User: The target is uroporphyrinogen III decarboxylase from Brevibacterium: MRPGERAAAAVERRAMTAVDTTTPATSDQDLSAAFRTAFRHHPGGIAIIAASGEAGPVGMTASSVASVSVTPTTVLFSLMRSSRSAVGLLDADALSVNLVNARHAGLAQTFAMHGTQRFTPAEGWEYLPDGTPVLADASASLVGHVTHTVELGEAVVVVAEITEVRSGDPGDALVYRNRAFHRLPDDGAPTS

The starting design is a 63-residue minibinder: RTNLSLKEFAELMLKFARGSDDPQSLRNFIAQLEMVRDLAGGEGAEDIERAKAEVRAILRAVQ

Modelled complex:
Amino acid sequence: MRPGERAAAAVERRAMTAVDTTTPATSDQDLSAAFRTAFRHHPGGIAIIAASGEAGPVGMTASSVASVSVTPTTVLFSLMRSSRSAVGLLDADALSVNLVNARHAGLAQTFAMHGTQRFTPAEGWEYLPDGTPVLADASASLVGHVTHTVELGEAVVVVAEITEVRSGDPGDALVYRNRAFHRLPDDGAPTS
Amino acid sequence: RTNLSLKEFAELMLKFARGSDDPQSLRNFIAQLEMVRDLAGGEGAEDIERAKAEVRAILRAVQ
């Protein structure tokens, strides 16, 4: 996966304070700090996008999630429009972007494949009051809503504003290579 | 929420880029503009390339 997620942490000019992992960040200042910390610790760009659909929770793995603004707090990712999960995600009032790490390799695979059973109790989903699923042990869960779309044939590029960050414990990066998800060990200090 | 043309997307990315003084965010913008152009298959290429050129100029100015 792209090493730019670690370099992305270097894009923040201010020292980030530790974010309380037990409390969602929703104020503008707390939100910006938690958002920067989440992407600093997420070098792989892999997330599971989830929402409450008409027939229950929906979700799919995206490998292209990027932060594009801190103020307003904004992410960008792409989905294939032909997927039933993508239809549900695009129709939802709210969604989550669950930043995953190497411990989620199996889950990321499940949410990338057609026809798999998803949102089982063993997977560790919590549901917000509006039904939005959040992955309780994600590196971070970013809750927000779609503001803009760009329809490009079968692909839809999604711009989403984030209104809540739920911080968790990061782990080794997860990379997508050869149609599979792999751990990329963090061997210590950054090189630059 | 609003569905954007490629021109409007490029303008949105420029709005974010002009508000940034961070080199890595600016490189991310360039990468996202390239991805969108590739997905578009040539439609809107002029708007995308113009936006990329401006983001590159901003990136040079902040480095």

How does it sit?

Advisor: The structures and binding effects here are all computed, not measured. The binder's opening loop runs along a target strand, forming backbone hydrogen bonds with Thr147 and Thr149. Two binder helices cover a largely hydrophobic sheet that includes target Val68, Leu76, Val150, Leu152 and Val157. Each variant is compared with the template, the best design so far.

User: Does F9W gain or lose affinity?

Advisor: It is predicted to lose a great deal. Binder Phe9, in the first helix, rests against target Leu76 and Val150. With tryptophan the binder cannot be placed reliably, perhaps because the double ring is too bulky.

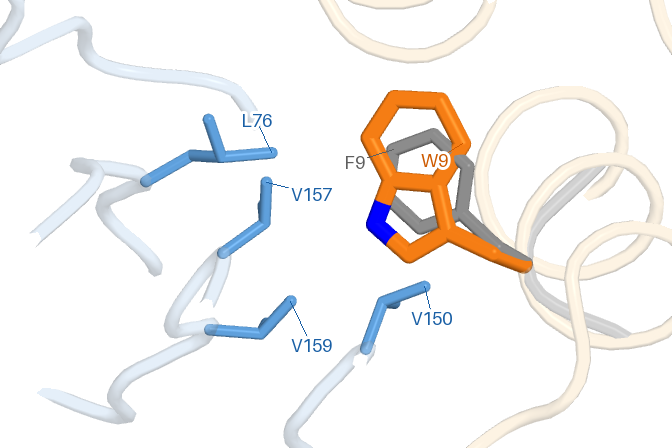
F9W overlaid on the template's pose, with the old side chain gray, the new one orange, and target Leu76 and Val150 blue. Dashes in these pictures mark polar contacts in a single prediction; the description keeps to bonds found in a majority of the models.

User: Does T2I leave binding better or worse?

Advisor: Neither; predicted binding is about equal. Isoleucine keeps the loop's hydrogen bonds to target Thr147 and Thr149 and adds contact with His148. Those bonds use the backbone, which may explain the tolerance. The template keeps threonine.

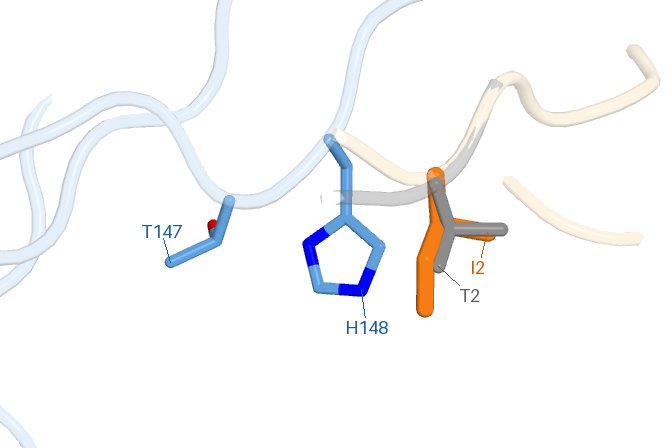
T2I beside target Thr147 and His148.

User: Which way does binding move with L6M plus F9W?

Advisor: Sharply downward, in the prediction. Binder Leu6 normally meets target Leu152, and binder Phe9 meets Leu76 and Val150, but this variant has no dependable placement. F9W alone does similar damage, so the effect of L6M is unclear.

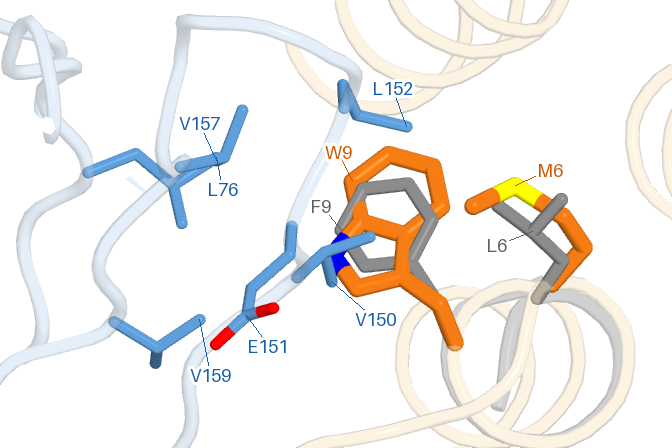
L6M and F9W near target Leu76, Val150 and Leu152.

User: With N3I and L4Y, would the complex be more or less stable?

Advisor: Much less stable, as modelled. In the binder's loop, Asn3 hydrogen-bonds to target Thr149 and touches Glu151, while Leu4 lies against target His148. The variant's arrangement is uncertain. Losing a polar side chain or adding a large ring could each be responsible.

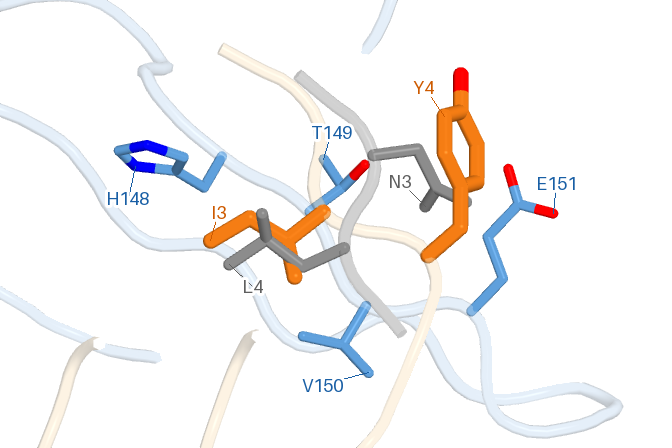
N3I and L4Y overlaid on the template's pose, by target His148, Thr149 and Glu151.

User: Does the L4T variant bind more tightly or more loosely?

Advisor: Far more loosely, by prediction, with no clear docking position. Binder Leu4 both contacts target His148 and bonds through its backbone to Thr149. The shorter, more polar threonine may fail to hold that stretch of loop in place.

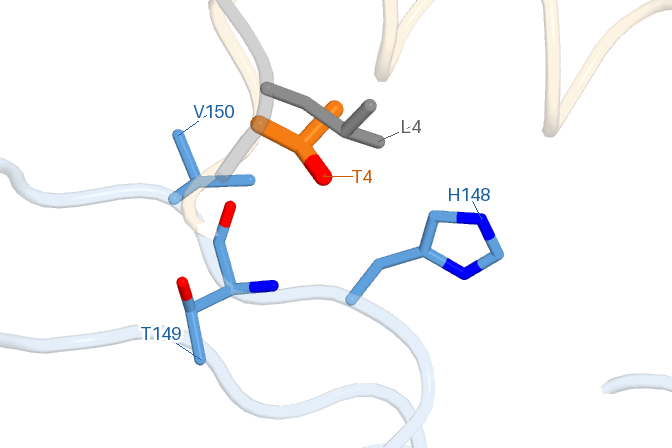
L4T overlaid on the template's pose, by target His148 and Thr149.

User: True or false: L4F with D22E strengthens binding.

Advisor: False; predicted binding is far weaker, and no trustworthy pose emerges. Binder Asp22, in a loop, has no consistent target contact, so suspicion falls on replacing the leucine beside target His148, though neither mutation is isolated.

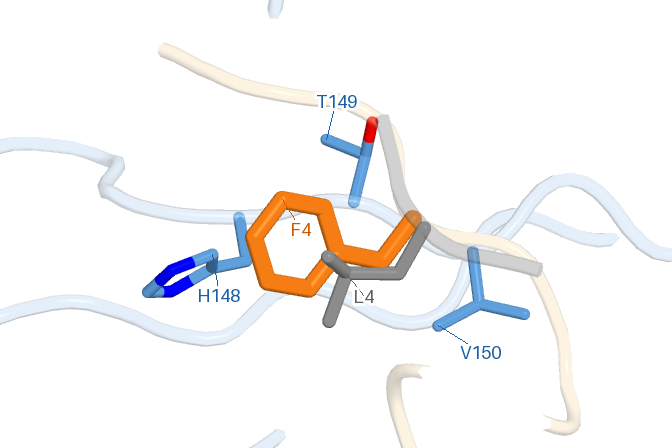
L4F overlaid on the template's pose, near target His148 and Val150.

User: Does F9Y gain or lose affinity?

Advisor: Neither; computed affinity is conserved, and the template stays. The ring still meets target Val150 but trades Leu76 for Val157. This site seems to accept a single aromatic ring more readily than tryptophan's fused pair.

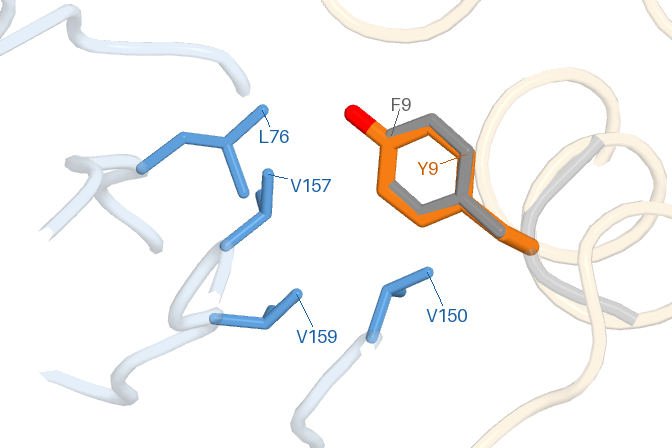
F9Y among target Leu76, Val150 and Val157.

User: Is binding better or worse with T2V and V36M?

Advisor: Much worse, according to the prediction, with no reliable placement. Binder Thr2 pairs with the target strand, and Val36, in the second helix, sits against target Leu152 and Val157. Since T2I is tolerated, crowding by methionine seems the likelier cause, but that is unproven.

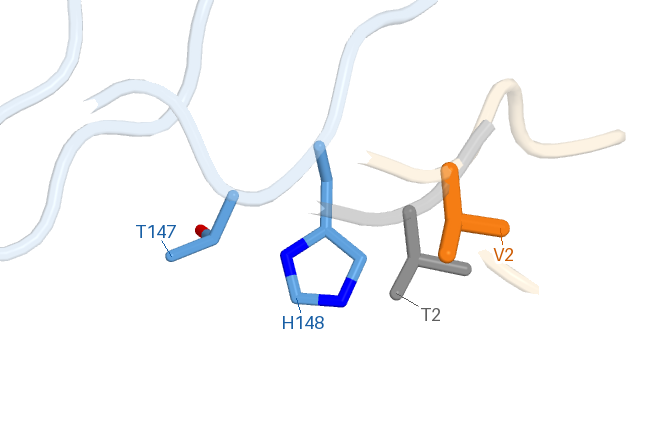
T2V beside target Thr147 and His148.

User: In which direction does L39V shift binding?

Advisor: Steeply downward, as computed. Binder Leu39 reaches from the second helix to target Leu152 and Ala155; with valine the pose is unresolved. Valine branches close to the backbone, which may suit this helical site poorly.

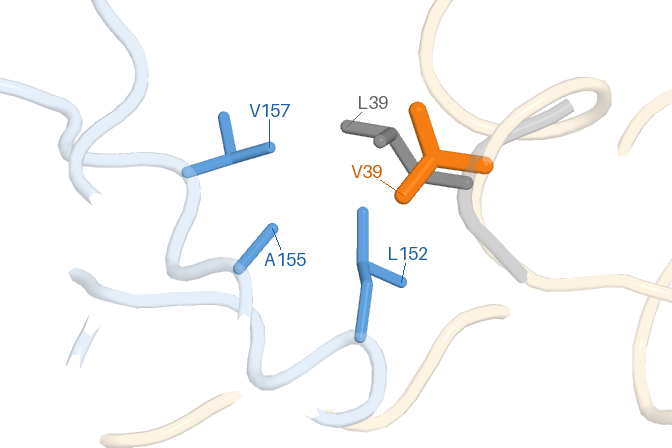
L39V near target Leu152 and Ala155.

User: Would S25I make the complex more or less stable?

Advisor: More stable, in the prediction. Binder Ser25, in the second helix, has no lasting target contact, whereas isoleucine reaches target Val68 and Ser69, plausibly burying more nonpolar surface. This variant becomes the template.

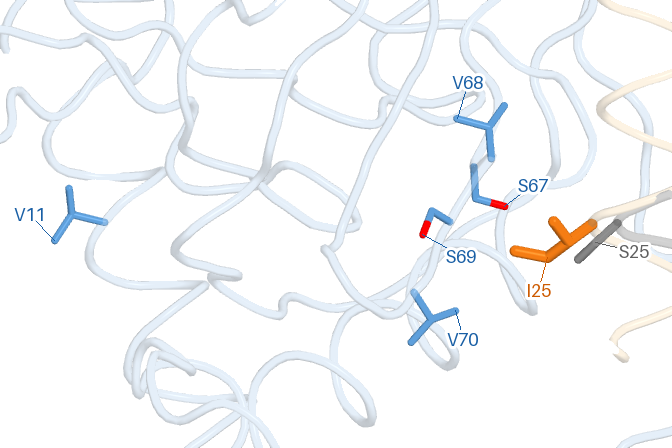
S25I beside target Ser67, Val68 and Ser69.

User: Does adding L6V and Q32A make binding tighter or looser?

Advisor: Tighter, as modelled. Binder Val6 only grazes target Leu152, which leucine contacted more fully. Binder Ala32 keeps glutamine's contact with target Leu76 but gives up Ala66, and binder Met35 now meets target Val157. Smaller side chains may let the helices settle differently, though neither mutation can be credited alone. Both join the template.

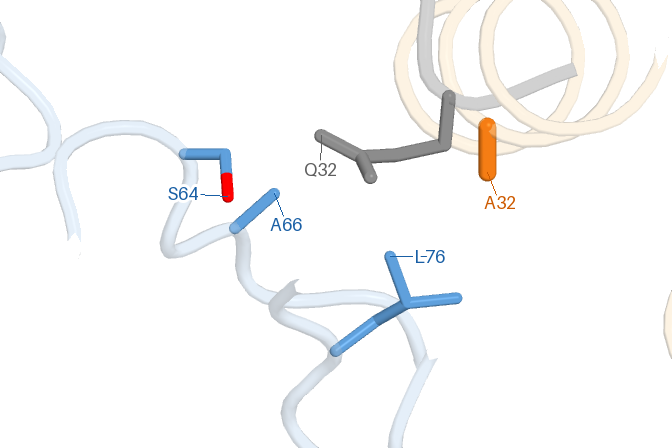
Q32A near target Ala66 and Leu76.

User: True or false: F16H strengthens binding.

Advisor: False; predicted binding is essentially unchanged. In this template, Phe16 on the first helix only brushes target Val68, Ser69, Pro72 and Thr74. Histidine makes no persistent contact, and binder Met35 leaves target Val157, apparently at little cost. Phenylalanine stays.

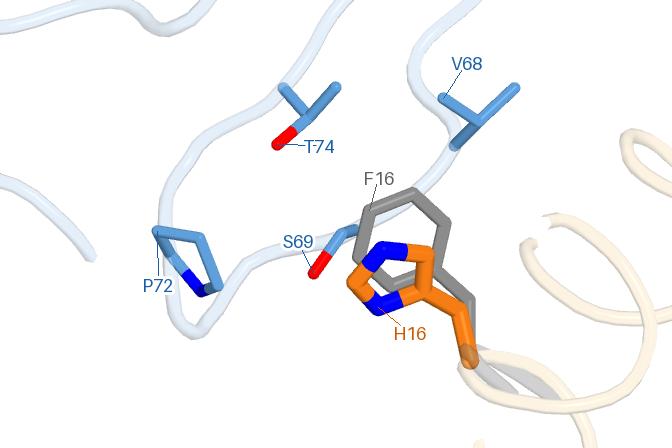
F16H near target Val68, Ser69, Pro72 and Thr74.

User: Does F16A gain or lose affinity?

Advisor: Neither; expected affinity holds, and the template is unchanged. Alanine drops the ring's light contacts. Binder Met35 shifts from target Val157 to Ser64, while binder Arg1 and Phe29 pick up target Thr147 and Ser69, respectively. The ring appears dispensable in this template.

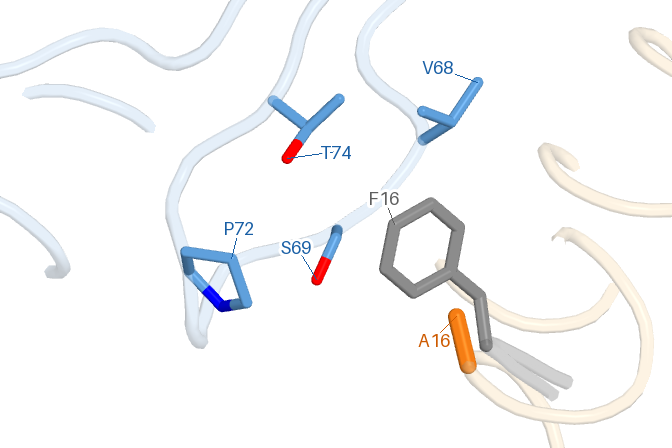
F16A near target Val68, Ser69, Pro72 and Thr74.

User: Does F29L leave binding better or worse?

Advisor: Better, by prediction. Either side chain touches target Val68 from the second helix, but contacts grow elsewhere: binder Leu12, Phe16 and Ile25 engage target Val159, Val68 and Ser69, respectively. The smaller leucine may let its neighbours sit closer. F29L is carried forward.

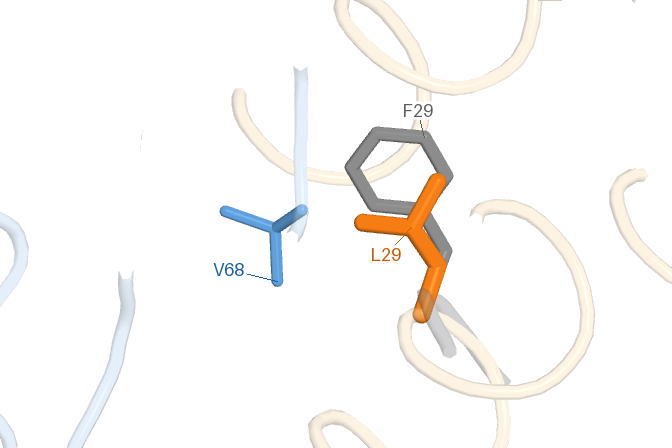
F29L beside target Val68.

User: Which way does L39A move binding?

Advisor: No change is predicted, so leucine stays. Alanine retains target Leu152 but loses Ala155, and binder Val36 parts from target Val157. Lost reach alone therefore seems not to explain L39V; valine's shape or the different template may matter.

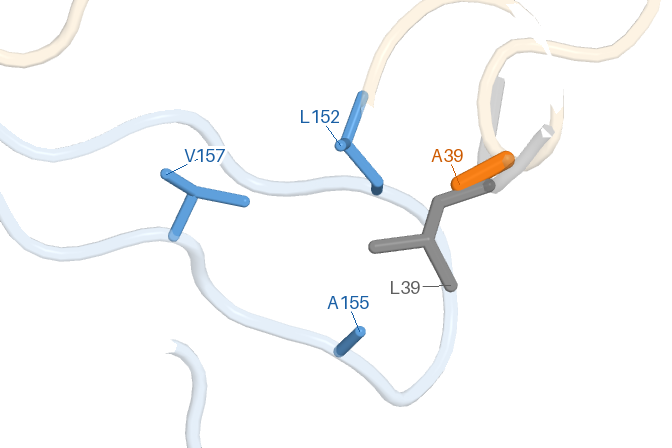
L39A near target Leu152, Ala155 and Val157.

User: Would R1S with L29N make the complex more or less stable?

Advisor: About equally stable, as computed. Binder Ser1 loses arginine's hydrogen bonds to the backbone of target Leu90 and Ala92, but keeps Val146 and adds Thr147. Binder Asn29 replaces nonpolar contact with a hydrogen bond to the backbone of target Val68, a residue that binder Met13 now touches. Gains may offset losses; neither mutation is kept.

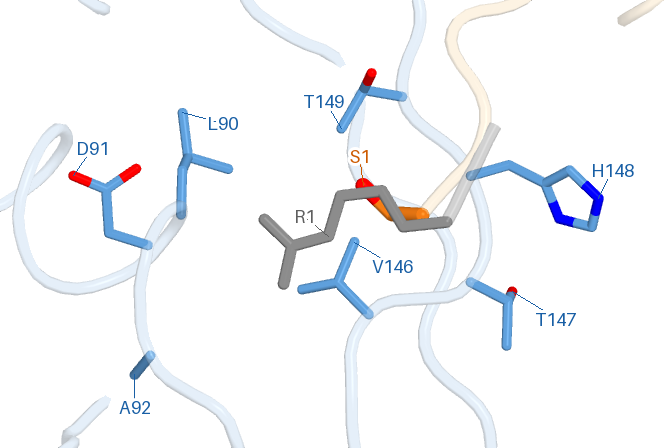
R1S near target Leu90, Ala92, Val146 and Thr147.

User: Does the L12S variant bind more tightly or more loosely?

Advisor: Neither; it is predicted to bind about as well, and the template stands. Binder Leu12, in the first helix, lies against target His148 and Val159. Serine loses those contacts, and binder Met13 loses target Leu76. The contacts do not explain why this costs so little.

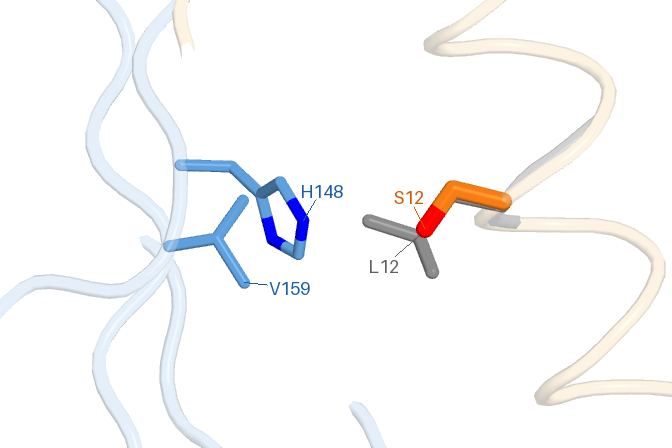
L12S beside target His148 and Val159.

User: Which design is best overall?

Advisor: The one carrying L6V, S25I, F29L and Q32A: RTNLSVKEFAELMLKFARGSDDPQILRNLIAALEMVRDLAGGEGAEDIERAKAEVRAILRAVQ

It is predicted to bind far better than the start, with a confidently modelled interface in which binder Asn28 also hydrogen-bonds to target Ser67.

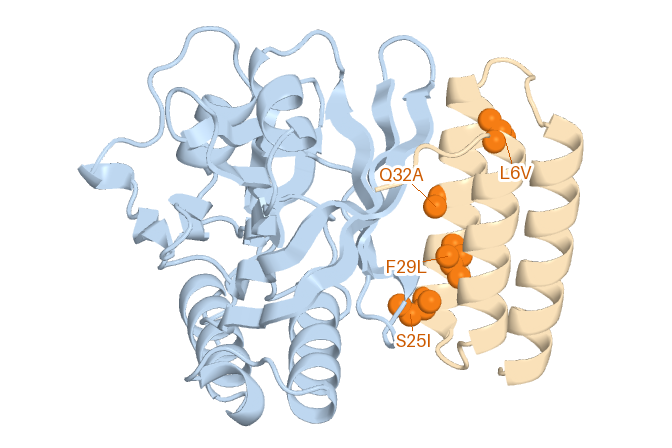
The final complex, with the target pale blue, the binder pale orange, and the L6V, S25I, F29L and Q32A side chains as orange spheres.

User: What does this target want from a binder?

Advisor: The predictions favor an opening loop paired through its backbone with target Thr147 and Thr149, and moderately sized hydrophobic side chains over the sheet. On the binder, that means leucine at 4, phenylalanine or tyrosine at 9, and isoleucine at 25 and leucine at 29 around target Val68. They also favor binder Val6 and Ala32 as a pair, with Val36 and Leu39 covering target Leu152.

Binder positions 2, 12 and 16 tolerate the single mutations tried, and 39 accepts alanine in the final template. The predictions argue against tryptophan at 9, threonine at 4 and valine at 39. Aromatic rings at 4 and methionine at 36 are also suspect, though they appear only alongside other mutations.